The target was a DUF1036 domain-containing protein, with this sequence: MAVYVRNDGNARIYFALAYHYPNCPDGENWAKKGWWQIPPGGTVTVRGGASNGARYFWYGETDTGLQWAGDLFTWLPTTVFDWCWPTSSSNASLRGMRRLDVPWSSVNHTLVLR

The starting binder was a nanobody of 123 residues: ELQLVESGGGLVQAGGSLTVSCAASGFTFSSFLVGWSRQAPGKERELVAAIDSGGKINYADTVKGRFTISRDNAKNTLYLQMNSLKPEDTAMYYCAANRERLTRRSVDGATYWGQGTQVTVSG

Modelled complex:
């Protein structure tokens, strides 16, 4: 069972995901990871395993400046990362993440961006 | 109970200056990421400026060089000094706060908002 992200738009998407991760390496309970790159018409898997009934936070932007942003703010870098939630760097910018709740009844869940 | 109360909005002429402030209560202000967003009629709410507990600051490109965010943790108060104001800066300005750390027991993924203070730039 998995969470997929599908790009139904015409520009490359850079995607970040935050998820509950007990015992994150620095002792935090949440991790944030990116950047998945999703070409137009493409699909990527961002979580494997049992994802139903789980909560995530996510953020997306295109190389053309379109954003899917929400209200939960965190620092995200310009480079590939796999961080605990509070982590930042000198090249990070503040981005608002959106909430995603994966339903109990989902076999797989696909987030479609267009 | 977490509360954010903005004040200091008003009418100002283009090229003028104005400071808005946000009084916070009901939480450990010094440990939160705090900031300002604005919404003009018929437009989406946009992040203007934010400052984290360590003092790291982010500005929207549209306000860089004109606006200055600051926080006074002793007074539980967030400030936005707005200089060189333009008619395009006319909006309702909202104070916002969210936690910088999430706990294993719950996702405290809520952002808390004040009621807003109106800034109107004429001319």
């Amino acid at each position: 069972m998995a969470v997929y992200v599908r790009n139904d738009g015409n520009a490359r998407i850079y995607f970040a995901l935050a998820y509950h991760y007990p015992n994150c390496p620095d002792g935090e309970n949440w991790a944030k990871k990116g950047w998945w790159q999703i070409p137009p018409g493409g699909t990527v898997t961002v979580r494997g395993g049992a994802s139903n009934g789980a909560r995530y936070f996510w953020y997306g932007e295109t190389d053309t400046g379109l954003q899917w942003a929400g209200d939960l703010f965190t620092w995200l870098p310009t480079t590939v990362f796999d961080w605990c939630w509070p982590t930042s760097s000198s090249n990070a910018s503040l981005r608002g993440m959106r909430r995603l709740d994966v339903p109990w009844s989902s076999v797989n869940h696909t987030l479609v961006l267009r | 109970e977490l509360q954010l109360v903005e004040s200091g909005g008003g009418l100002v002429q283009a090229g003028g200056s104005l400071t808005v402030s946000c009084a916070a209560s009901g939480f450990t202000f010094s440990s939160f990421l705090v900031g300002w967003s604005r919404q003009a009629p018929g437009k989406e709410r946009e992040l203007v400026a934010a400052i984290d507990s360590g003092g790291k600051i982010n500005y929207a490109d549209t306000v860089k060089g004109r606006f200055t965010i600051s926080r006074d943790n002793a007074k539980n108060t967030l400030y936005l000094q707005m200089n060189s104001l333009k008619p395009e800066d006319t909006a309702m300005y909202y104070c916002a706060a969210n936690r910088e750390r999430l706990t294993r027991r719950s996702v405290d993924g809520a952002t808390y908002w004040g009621q807003g203070t109106q800034v109107t730039v004429s001319g």

Let's begin with the site. The target's strands offered aromatic and aliphatic side chains, including Trp30, Phe57, Leu72, Phe73, Trp75 and Leu94, along with charged ones such as Arg55, Asp71 and Arg99. Its loops added Glu28, Trp85 and a run of serines beginning at Ser88. The nanobody met this surface with its three binding loops, CDR1, CDR2 and CDR3, and with part of its framework.

Every structure and outcome here was a computational prediction, and none came from an assay. Numbering runs sequentially along each chain, without an antibody scheme. Each mutant was made from the best design so far, which I'll call the parent.

## Asn98Leu

The first swap, Asn98Leu, fell in the binder's CDR3. The asparagine had rested against target Leu72 and hydrogen-bonded to the backbone of target Phe73. In the prediction, the mutant seemed to bind about as strongly as the parent, which was kept.

Leucine gave up the hydrogen bond and leaned on Phe73 instead, while binder Thr111 eased away from target Asp71. Nonpolar contact may have roughly paid for what was lost.

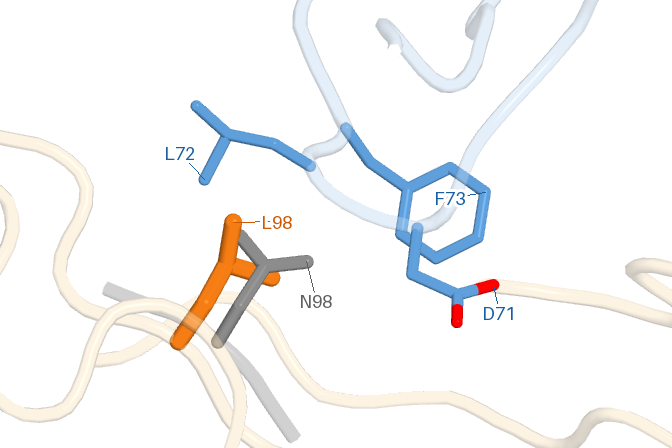
Asn98Leu near target Asp71, Leu72 and Phe73, with the old side chain gray, the new one orange and the target's residues blue. Here and below, any dashes link polar atoms that lie close in one sampled model; the text follows the consensus of the predictions, so the two can differ.

## Arg101Gly

Arg101Gly removed a CDR3 side chain that had lain against target Glu28 and Pro86, forming a salt bridge with the glutamate. With this swap applied, binding was expected to weaken greatly.

The mutant could not be placed reliably on the target and was dropped. Glycine cannot pair with a charge and also loosens a loop, and either could have mattered.

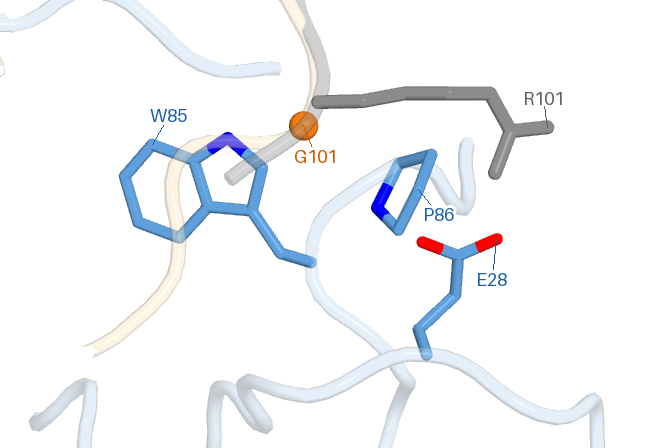
Arg101Gly laid onto the parent's pose, with target Glu28, Trp85 and Pro86.

## Leu33Asn and Asp108Tyr

Next came Leu33Asn in CDR1 and Asp108Tyr in CDR3. The leucine had touched target Leu94, whereas the aspartate had no consistent partner. Computed against the parent, the outcome was strongly negative for binding.

No dependable complex emerged, and the parent stayed. A polar amide would plausibly be a poor neighbor for Leu94, but the bulky tyrosine may have contributed too.

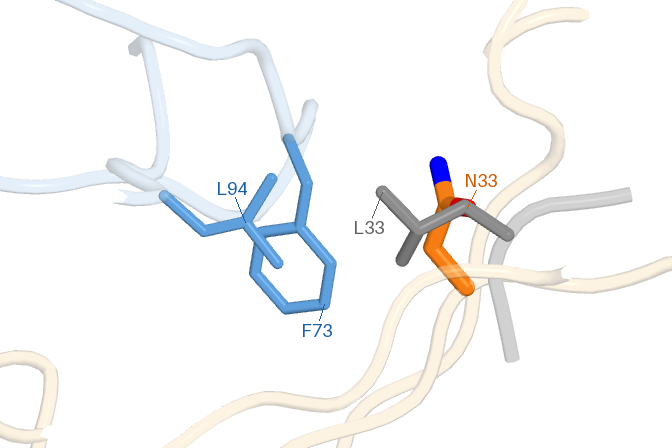
Leu33Asn beside target Phe73 and Leu94.

## Lys56Leu

In CDR2, Lys56Leu replaced a lysine that had stretched along target Trp75 and hydrogen-bonded to target Ser88 and the backbone of Ser89. The thing to know is that this swap weakened the predicted interaction, so it was not kept.

The bound arrangement became uncertain. Leucine is shorter, branched and without a polar tip, so it probably could not follow the same path past the tryptophan.

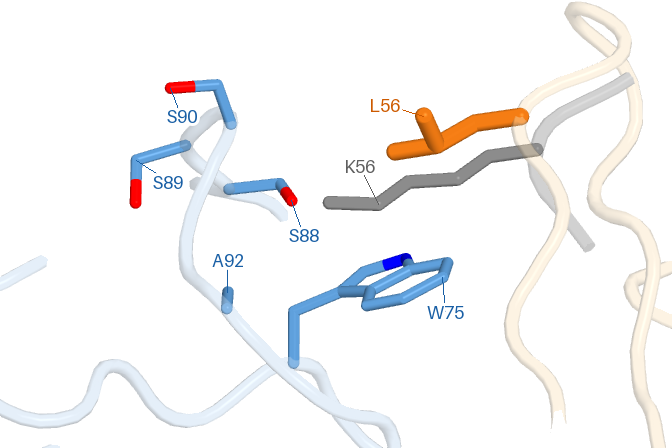
Lys56Leu with target Trp75 and the loop containing Ser88 and Ser89.

## Asn98Asp and Asp108Ser

Asn98Asp and Asp108Ser moved a negative charge within CDR3, from a position with no steady contact to the one facing target Leu72 and the Phe73 backbone. As modelled, this mutant appeared to bind far less strongly than the parent.

It found no convincing position and was set aside. Aspartate cannot donate a side-chain hydrogen bond as asparagine can, and its charge may have been costly among nonpolar neighbors, though neither swap was tested alone.

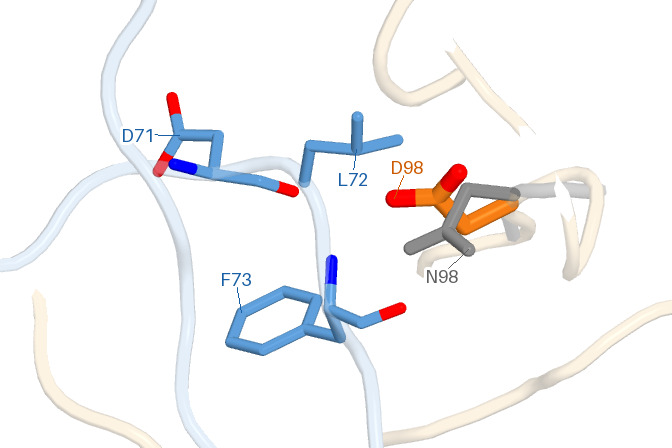
Asn98Asp superimposed on the parent's pose, near target Asp71, Leu72 and Phe73.

## Leu102Ile and Arg104Ser

Leu102Ile and Arg104Ser also fell in CDR3. The leucine had nestled against target Trp30 and Trp85, while the arginine had only grazed target His20 and Asn29. With both applied, the hold on the target was predicted to weaken, and the parent remained.

There was no trustworthy structure to inspect. Isoleucine branches closer to the backbone and may have fitted the tryptophans less well, but losing the arginine could also explain the result.

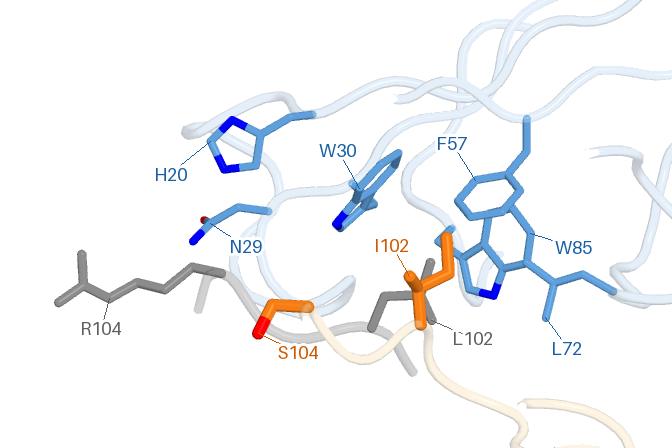
Leu102Ile and Arg104Ser among target His20, Asn29, Trp30 and Trp85.

## Asn58Phe and Arg104Trp

This mutant combined Asn58Phe in CDR2 with Arg104Trp in CDR3. The asparagine had touched target Trp75 and Leu94 and hydrogen-bonded to the Leu94 backbone. The arginine, again, had skimmed target His20 and Asn29. The computed outcome was strongly positive for binding, and this mutant became the parent.

Binder Phe58 lost the hydrogen bond but kept both neighbors. Binder Trp104 settled against target His20 and Arg55, with its backbone hydrogen-bonded to Arg55. Elsewhere, binder Asp108 gained a salt bridge to target Arg99, while binder Asn98 and Thr111 lost their close fit with target Leu72 and Asp71, respectively. The broad rings probably covered the surface better, although we cannot divide the credit between them.

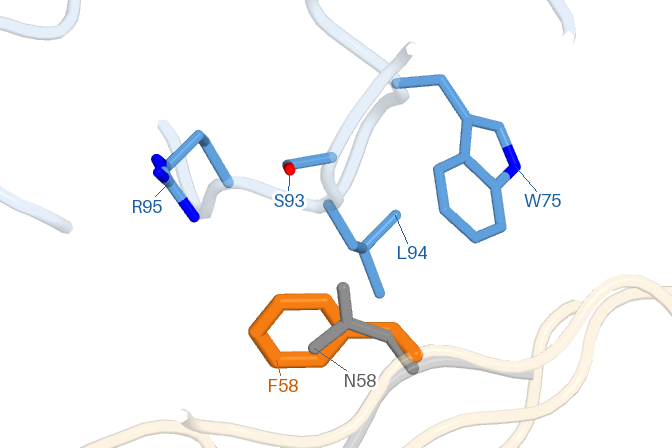
Asn58Phe beside target Trp75, Ser93, Leu94 and Arg95.

## Lys56Met and Val107Glu

Lys56Met changed the binder lysine beside target Trp75 and Ser89, and Val107Glu changed a CDR3 valine that had sat against target Trp30, Arg55 and Phe57. The point here is that the pair left predicted binding about where it was, and neither was adopted.

Methionine kept the Trp75 contact without a hydrogen bond, suggesting that a flexible chain mattered more there than charge. The glutamate only brushed Arg55. Binder Asp108 lost salt bridges to target Arg55 and Arg99, while binder Asn98 and Thr111 regained their earlier contacts, perhaps in compensation.

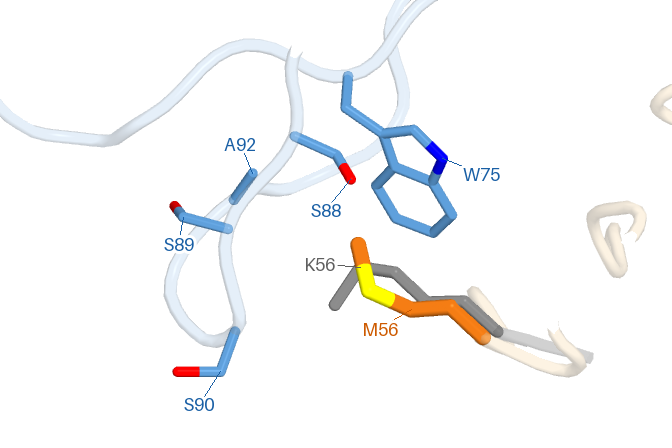
Lys56Met alongside target Trp75, Ser88 and Ser89.

## Leu33Ala and Val107Lys

Leu33Ala shortened the binder side chain touching target Leu94, and Val107Lys replaced the valine beside target Trp30, Arg55 and Phe57. This mutant seemed, by prediction, to bind far more weakly than the parent.

It had no well-defined pose and was discarded. Alanine may have left a gap, lysine may have been repelled by Arg55, or both may have happened.

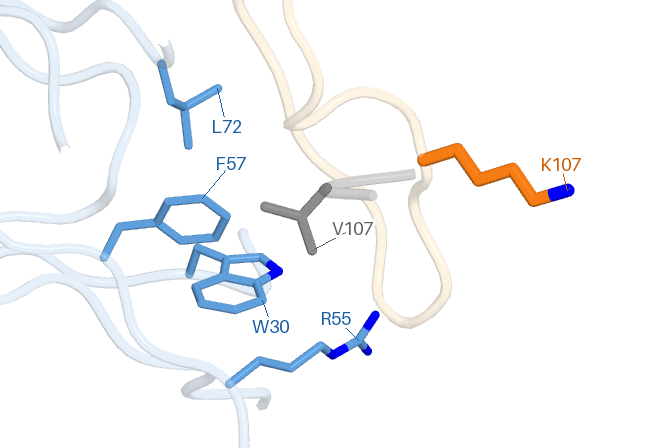
Val107Lys placed on the parent's pose, with target Trp30, Arg55, Phe57 and Leu72.

## Lys56Arg and Val107Ala

Lys56Arg revisited the binder's contact with target Trp75 and Ser89, while Val107Ala trimmed the valine facing target Trp30, Arg55 and Phe57. With these swaps, binding was expected to persist essentially unchanged, so the parent stood.

The new arginine lay along Trp75 and hydrogen-bonded to target Ser88 and the backbones of Ser89, Ser90 and Ala92. The alanine still reached Trp30 and Phe57, but not Arg55. Either the swaps offset each other, or the added hydrogen bonds were worth little in competition with water.

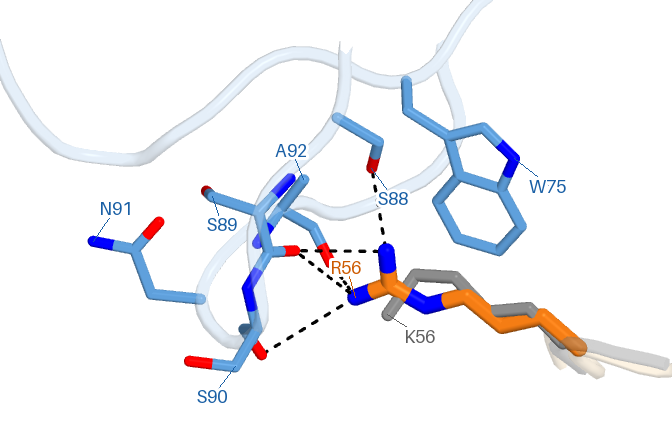
Lys56Arg with target Trp75 and the loop from Ser88 to Ala92.

## Asp52His and Val107Asp

Asp52His replaced a CDR2 aspartate that had touched and hydrogen-bonded to target Trp75. With it came Val107Asp, at the valine contacting target Trp30, Arg55 and Phe57. Against the parent, the calculation came out heavily negative for binding, and both were dropped.

Histidine stayed against Trp75 but lost the hydrogen bond. The new aspartate scarcely reached Arg55, and binder Asp108 lost its bridge to target Arg99, amid other gains and losses. Since glutamate at 107 had been tolerated, suspicion falls on the histidine, though the shorter aspartate need not have behaved like glutamate.

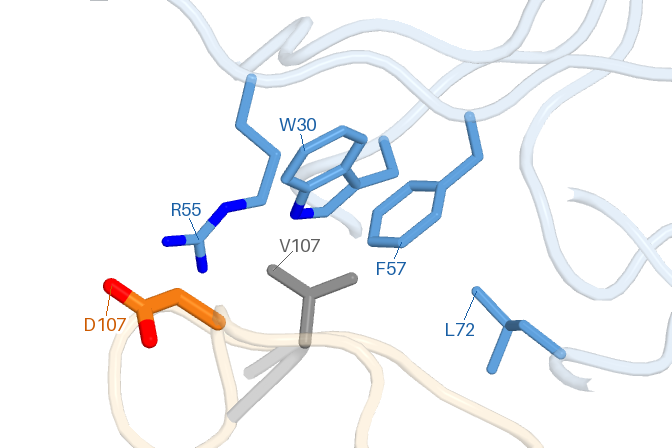
Val107Asp among target Trp30, Arg55, Phe57 and Leu72.

## Thr103Asp

Thr103Asp altered a CDR3 residue whose backbone had hydrogen-bonded to target Trp30. What matters about this swap is that it made little difference to the modelled interaction, and the parent was retained.

Aspartate kept only a glancing contact with Trp30. Threonine's side chain had probably been contributing little.

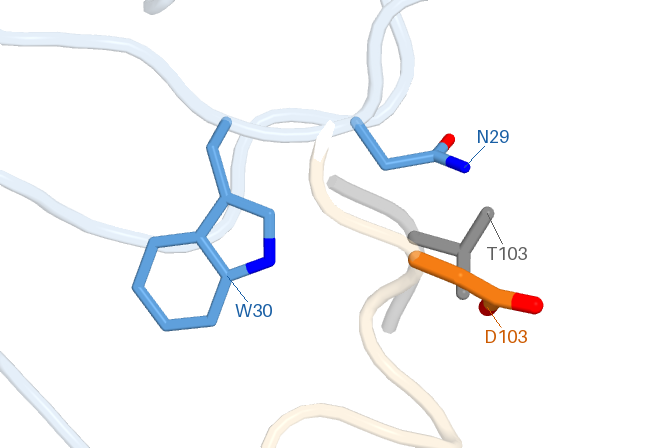
Thr103Asp next to target Asn29 and Trp30.

## Leu33Glu and Trp104Ser

Leu33Glu changed the binder leucine adjoining target Leu94, and Trp104Ser changed the tryptophan lying against target His20 and Arg55. The prediction suggested that this mutant bound much less strongly than the parent.

No clear binding geometry remained, and it went no further. A charge beside a nonpolar patch and the loss of a large ring were both plausible causes.

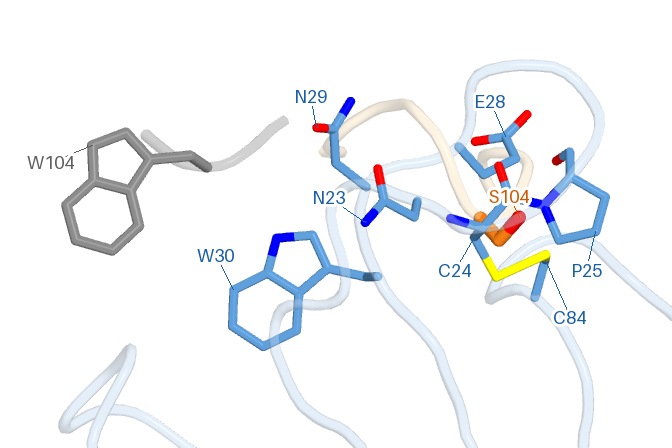
Trp104Ser overlaid on the parent's pose, with target residues including Glu28, Asn29 and Trp30.

## Phe58Tyr and Thr103Ser

Phe58Tyr added a hydroxyl to the binder ring touching target Trp75 and Leu94. Thr103Ser took a methyl from the residue whose backbone had bonded to target Trp30. Once both were applied, predicted binding held about level, and the parent stayed.

Tyrosine kept the same neighbors, serine lightly touched target Asn29 and Trp30, and binder Asn98 and Thr111 closed back onto target Leu72 and Asp71. Apparently either ring could serve at 58.

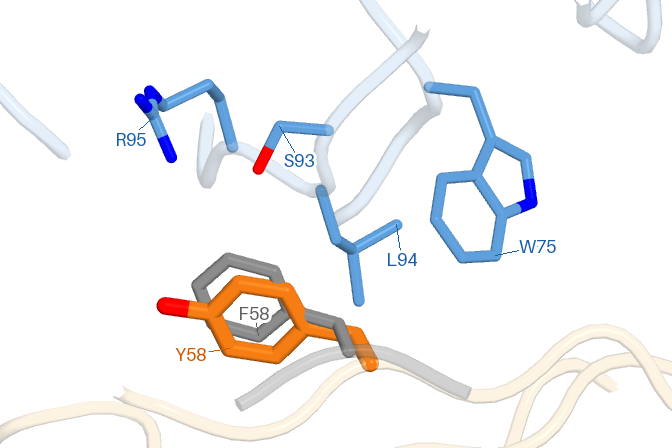
Phe58Tyr near target Trp75, Ser93, Leu94 and Arg95.

## Phe58Val

Phe58Val put a small, branched side chain in place of that same ring against target Trp75 and Leu94. The computed effect on binding was sharply negative, so phenylalanine was kept.

The mutant lacked a reliable pose. This single swap suggested that being nonpolar was insufficient here, probably because valine was too short to span the two target residues.

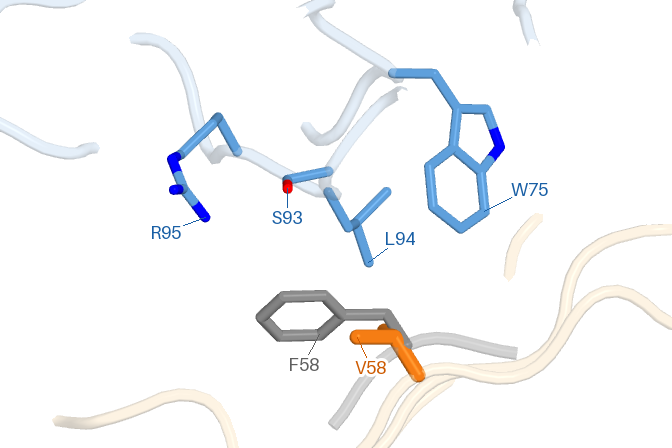
Phe58Val with target Trp75, Ser93, Leu94 and Arg95.

## Phe58Asn and Leu102Pro

Phe58Asn restored the binder's original residue beside target Trp75 and Leu94, while Leu102Pro replaced the leucine against target Trp30 and Trp85. The thing to remember is that together they greatly weakened the predicted interaction.

The complex was poorly defined, and neither was carried on. Losing the ring probably hurt, as it had with valine, and proline may also have distorted CDR3.

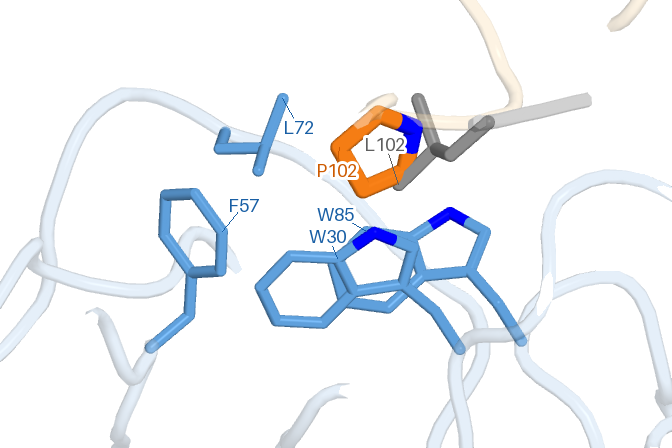
Leu102Pro among target Trp30, Phe57, Leu72 and Trp85.

## Lys56Tyr and Leu102Pro

Leu102Pro appeared again, now with Lys56Tyr. The binder leucine had contacted target Trp30 and Trp85, and the lysine target Trp75 and Ser89. In the model, this mutant appeared to bind far less tightly than the parent, which remained in place.

Its position on the target was unresolved. Proline was common to this mutant and the previous one, but each carried another swap that could have done the damage.

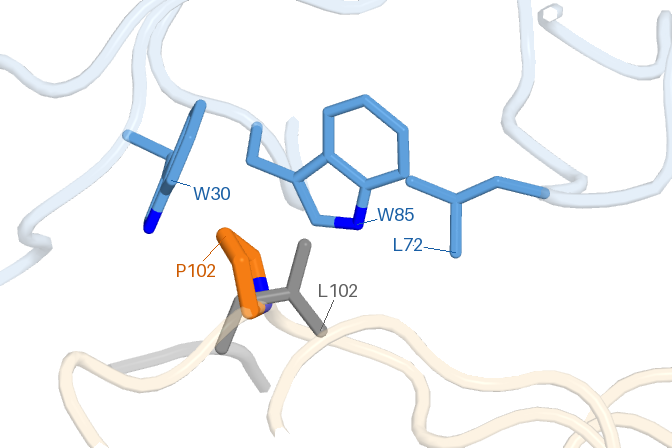
Leu102Pro set onto the parent's pose, beside target Trp30, Leu72 and Trp85.

## Lys56Phe

Lys56Phe came alone, replacing the binder lysine that had run along target Trp75 to the Ser89 backbone. With it applied, binding was expected to fall steeply, and lysine was retained.

No credible pose was found. A ring beside a tryptophan may sound attractive, but methionine and arginine had been tolerated where leucine and phenylalanine were not. The space likely called for a long, flexible chain.

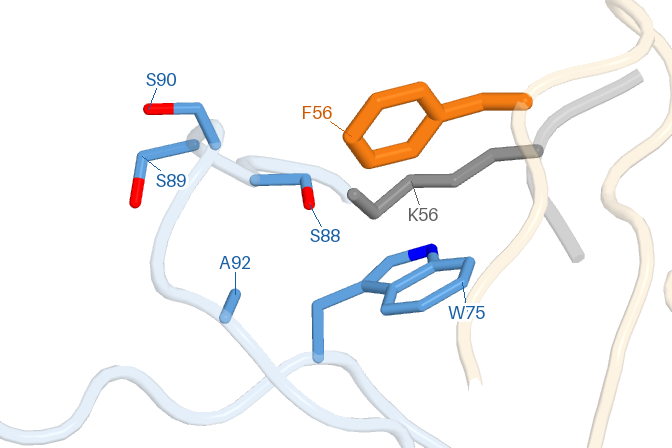
Lys56Phe beside target Trp75, Ser88, Ser89 and Ser90.

## Asn98Gln

Asn98Gln lengthened by one methylene the CDR3 amide that had touched target Phe73 and hydrogen-bonded to its backbone. Computed against the parent, the result was positive for binding, and the swap was carried forward.

Glutamine kept those interactions and also reached target Leu72. Binder Phe58 gained contact with target Ser93, binder Leu102 met target Leu72, and the backbone of binder Trp104 hydrogen-bonded to target Asn29. The extra length probably improved the fit while preserving the hydrogen bond that leucine had sacrificed.

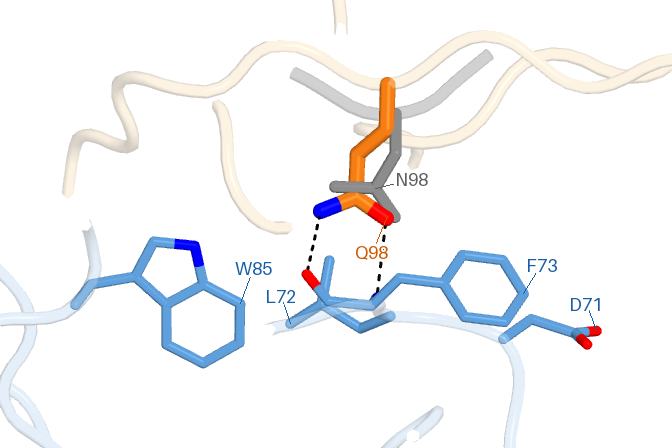
Asn98Gln with target Asp71, Leu72, Phe73 and Trp85.

## What the target wanted

That last mutant was the best overall. It carried Asn58Phe, Asn98Gln and Arg104Trp, and was predicted to bind far better than the starting nanobody, with a confidently modelled interface.

Here is its sequence: ELQLVESGGGLVQAGGSLTVSCAASGFTFSSFLVGWSRQAPGKERELVAAIDSGGKIFYADTVKGRFTISRDNAKNTLYLQMNSLKPEDTAMYYCAAQRERLTWRSVDGATYWGQGTQVTVSG

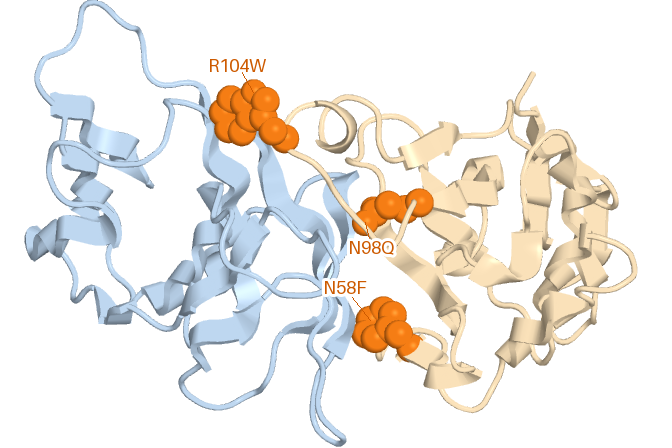
The whole final complex, with the target pale blue, the binder pale orange and the side chains changed by Asn58Phe, Asn98Gln and Arg104Trp as orange spheres.

So what did the predictions favor? Around target Trp75 and Leu94, they favored an aromatic ring at binder position 58 and a long, flexible side chain at 56. In CDR3, they favored glutamine at 98 against target Leu72 and Phe73, and arginine at 101 paired with target Glu28.

The remaining preferences came from paired swaps and were less certain. They were for binder Leu33 against target Leu94, binder Asp52 hydrogen-bonded to target Trp75, binder Leu102 against target Trp30 and Trp85, and binder Trp104 against target His20, Trp30 and Arg55. Binder Asp108 paired with target Arg55 and Arg99, though one mutant lost those bridges without a net cost. Position 103 accepted aspartate or serine, and 107 accepted alanine or glutamate alongside swaps at 56. The binder's framework contacts, from Glu44, Leu47 and Trp113, were never varied.

The predictions argued most directly against valine at 58, leucine or phenylalanine at 56, and glycine at 101. More tentatively, they disfavored small or polar residues at 33, histidine at 52, aspartate at 98, proline at 102, serine at 104, and lysine or aspartate at 107. On the whole, they favored side chains shaped to cover the target's aromatic and leucine surfaces while keeping the neighboring polar partners within reach.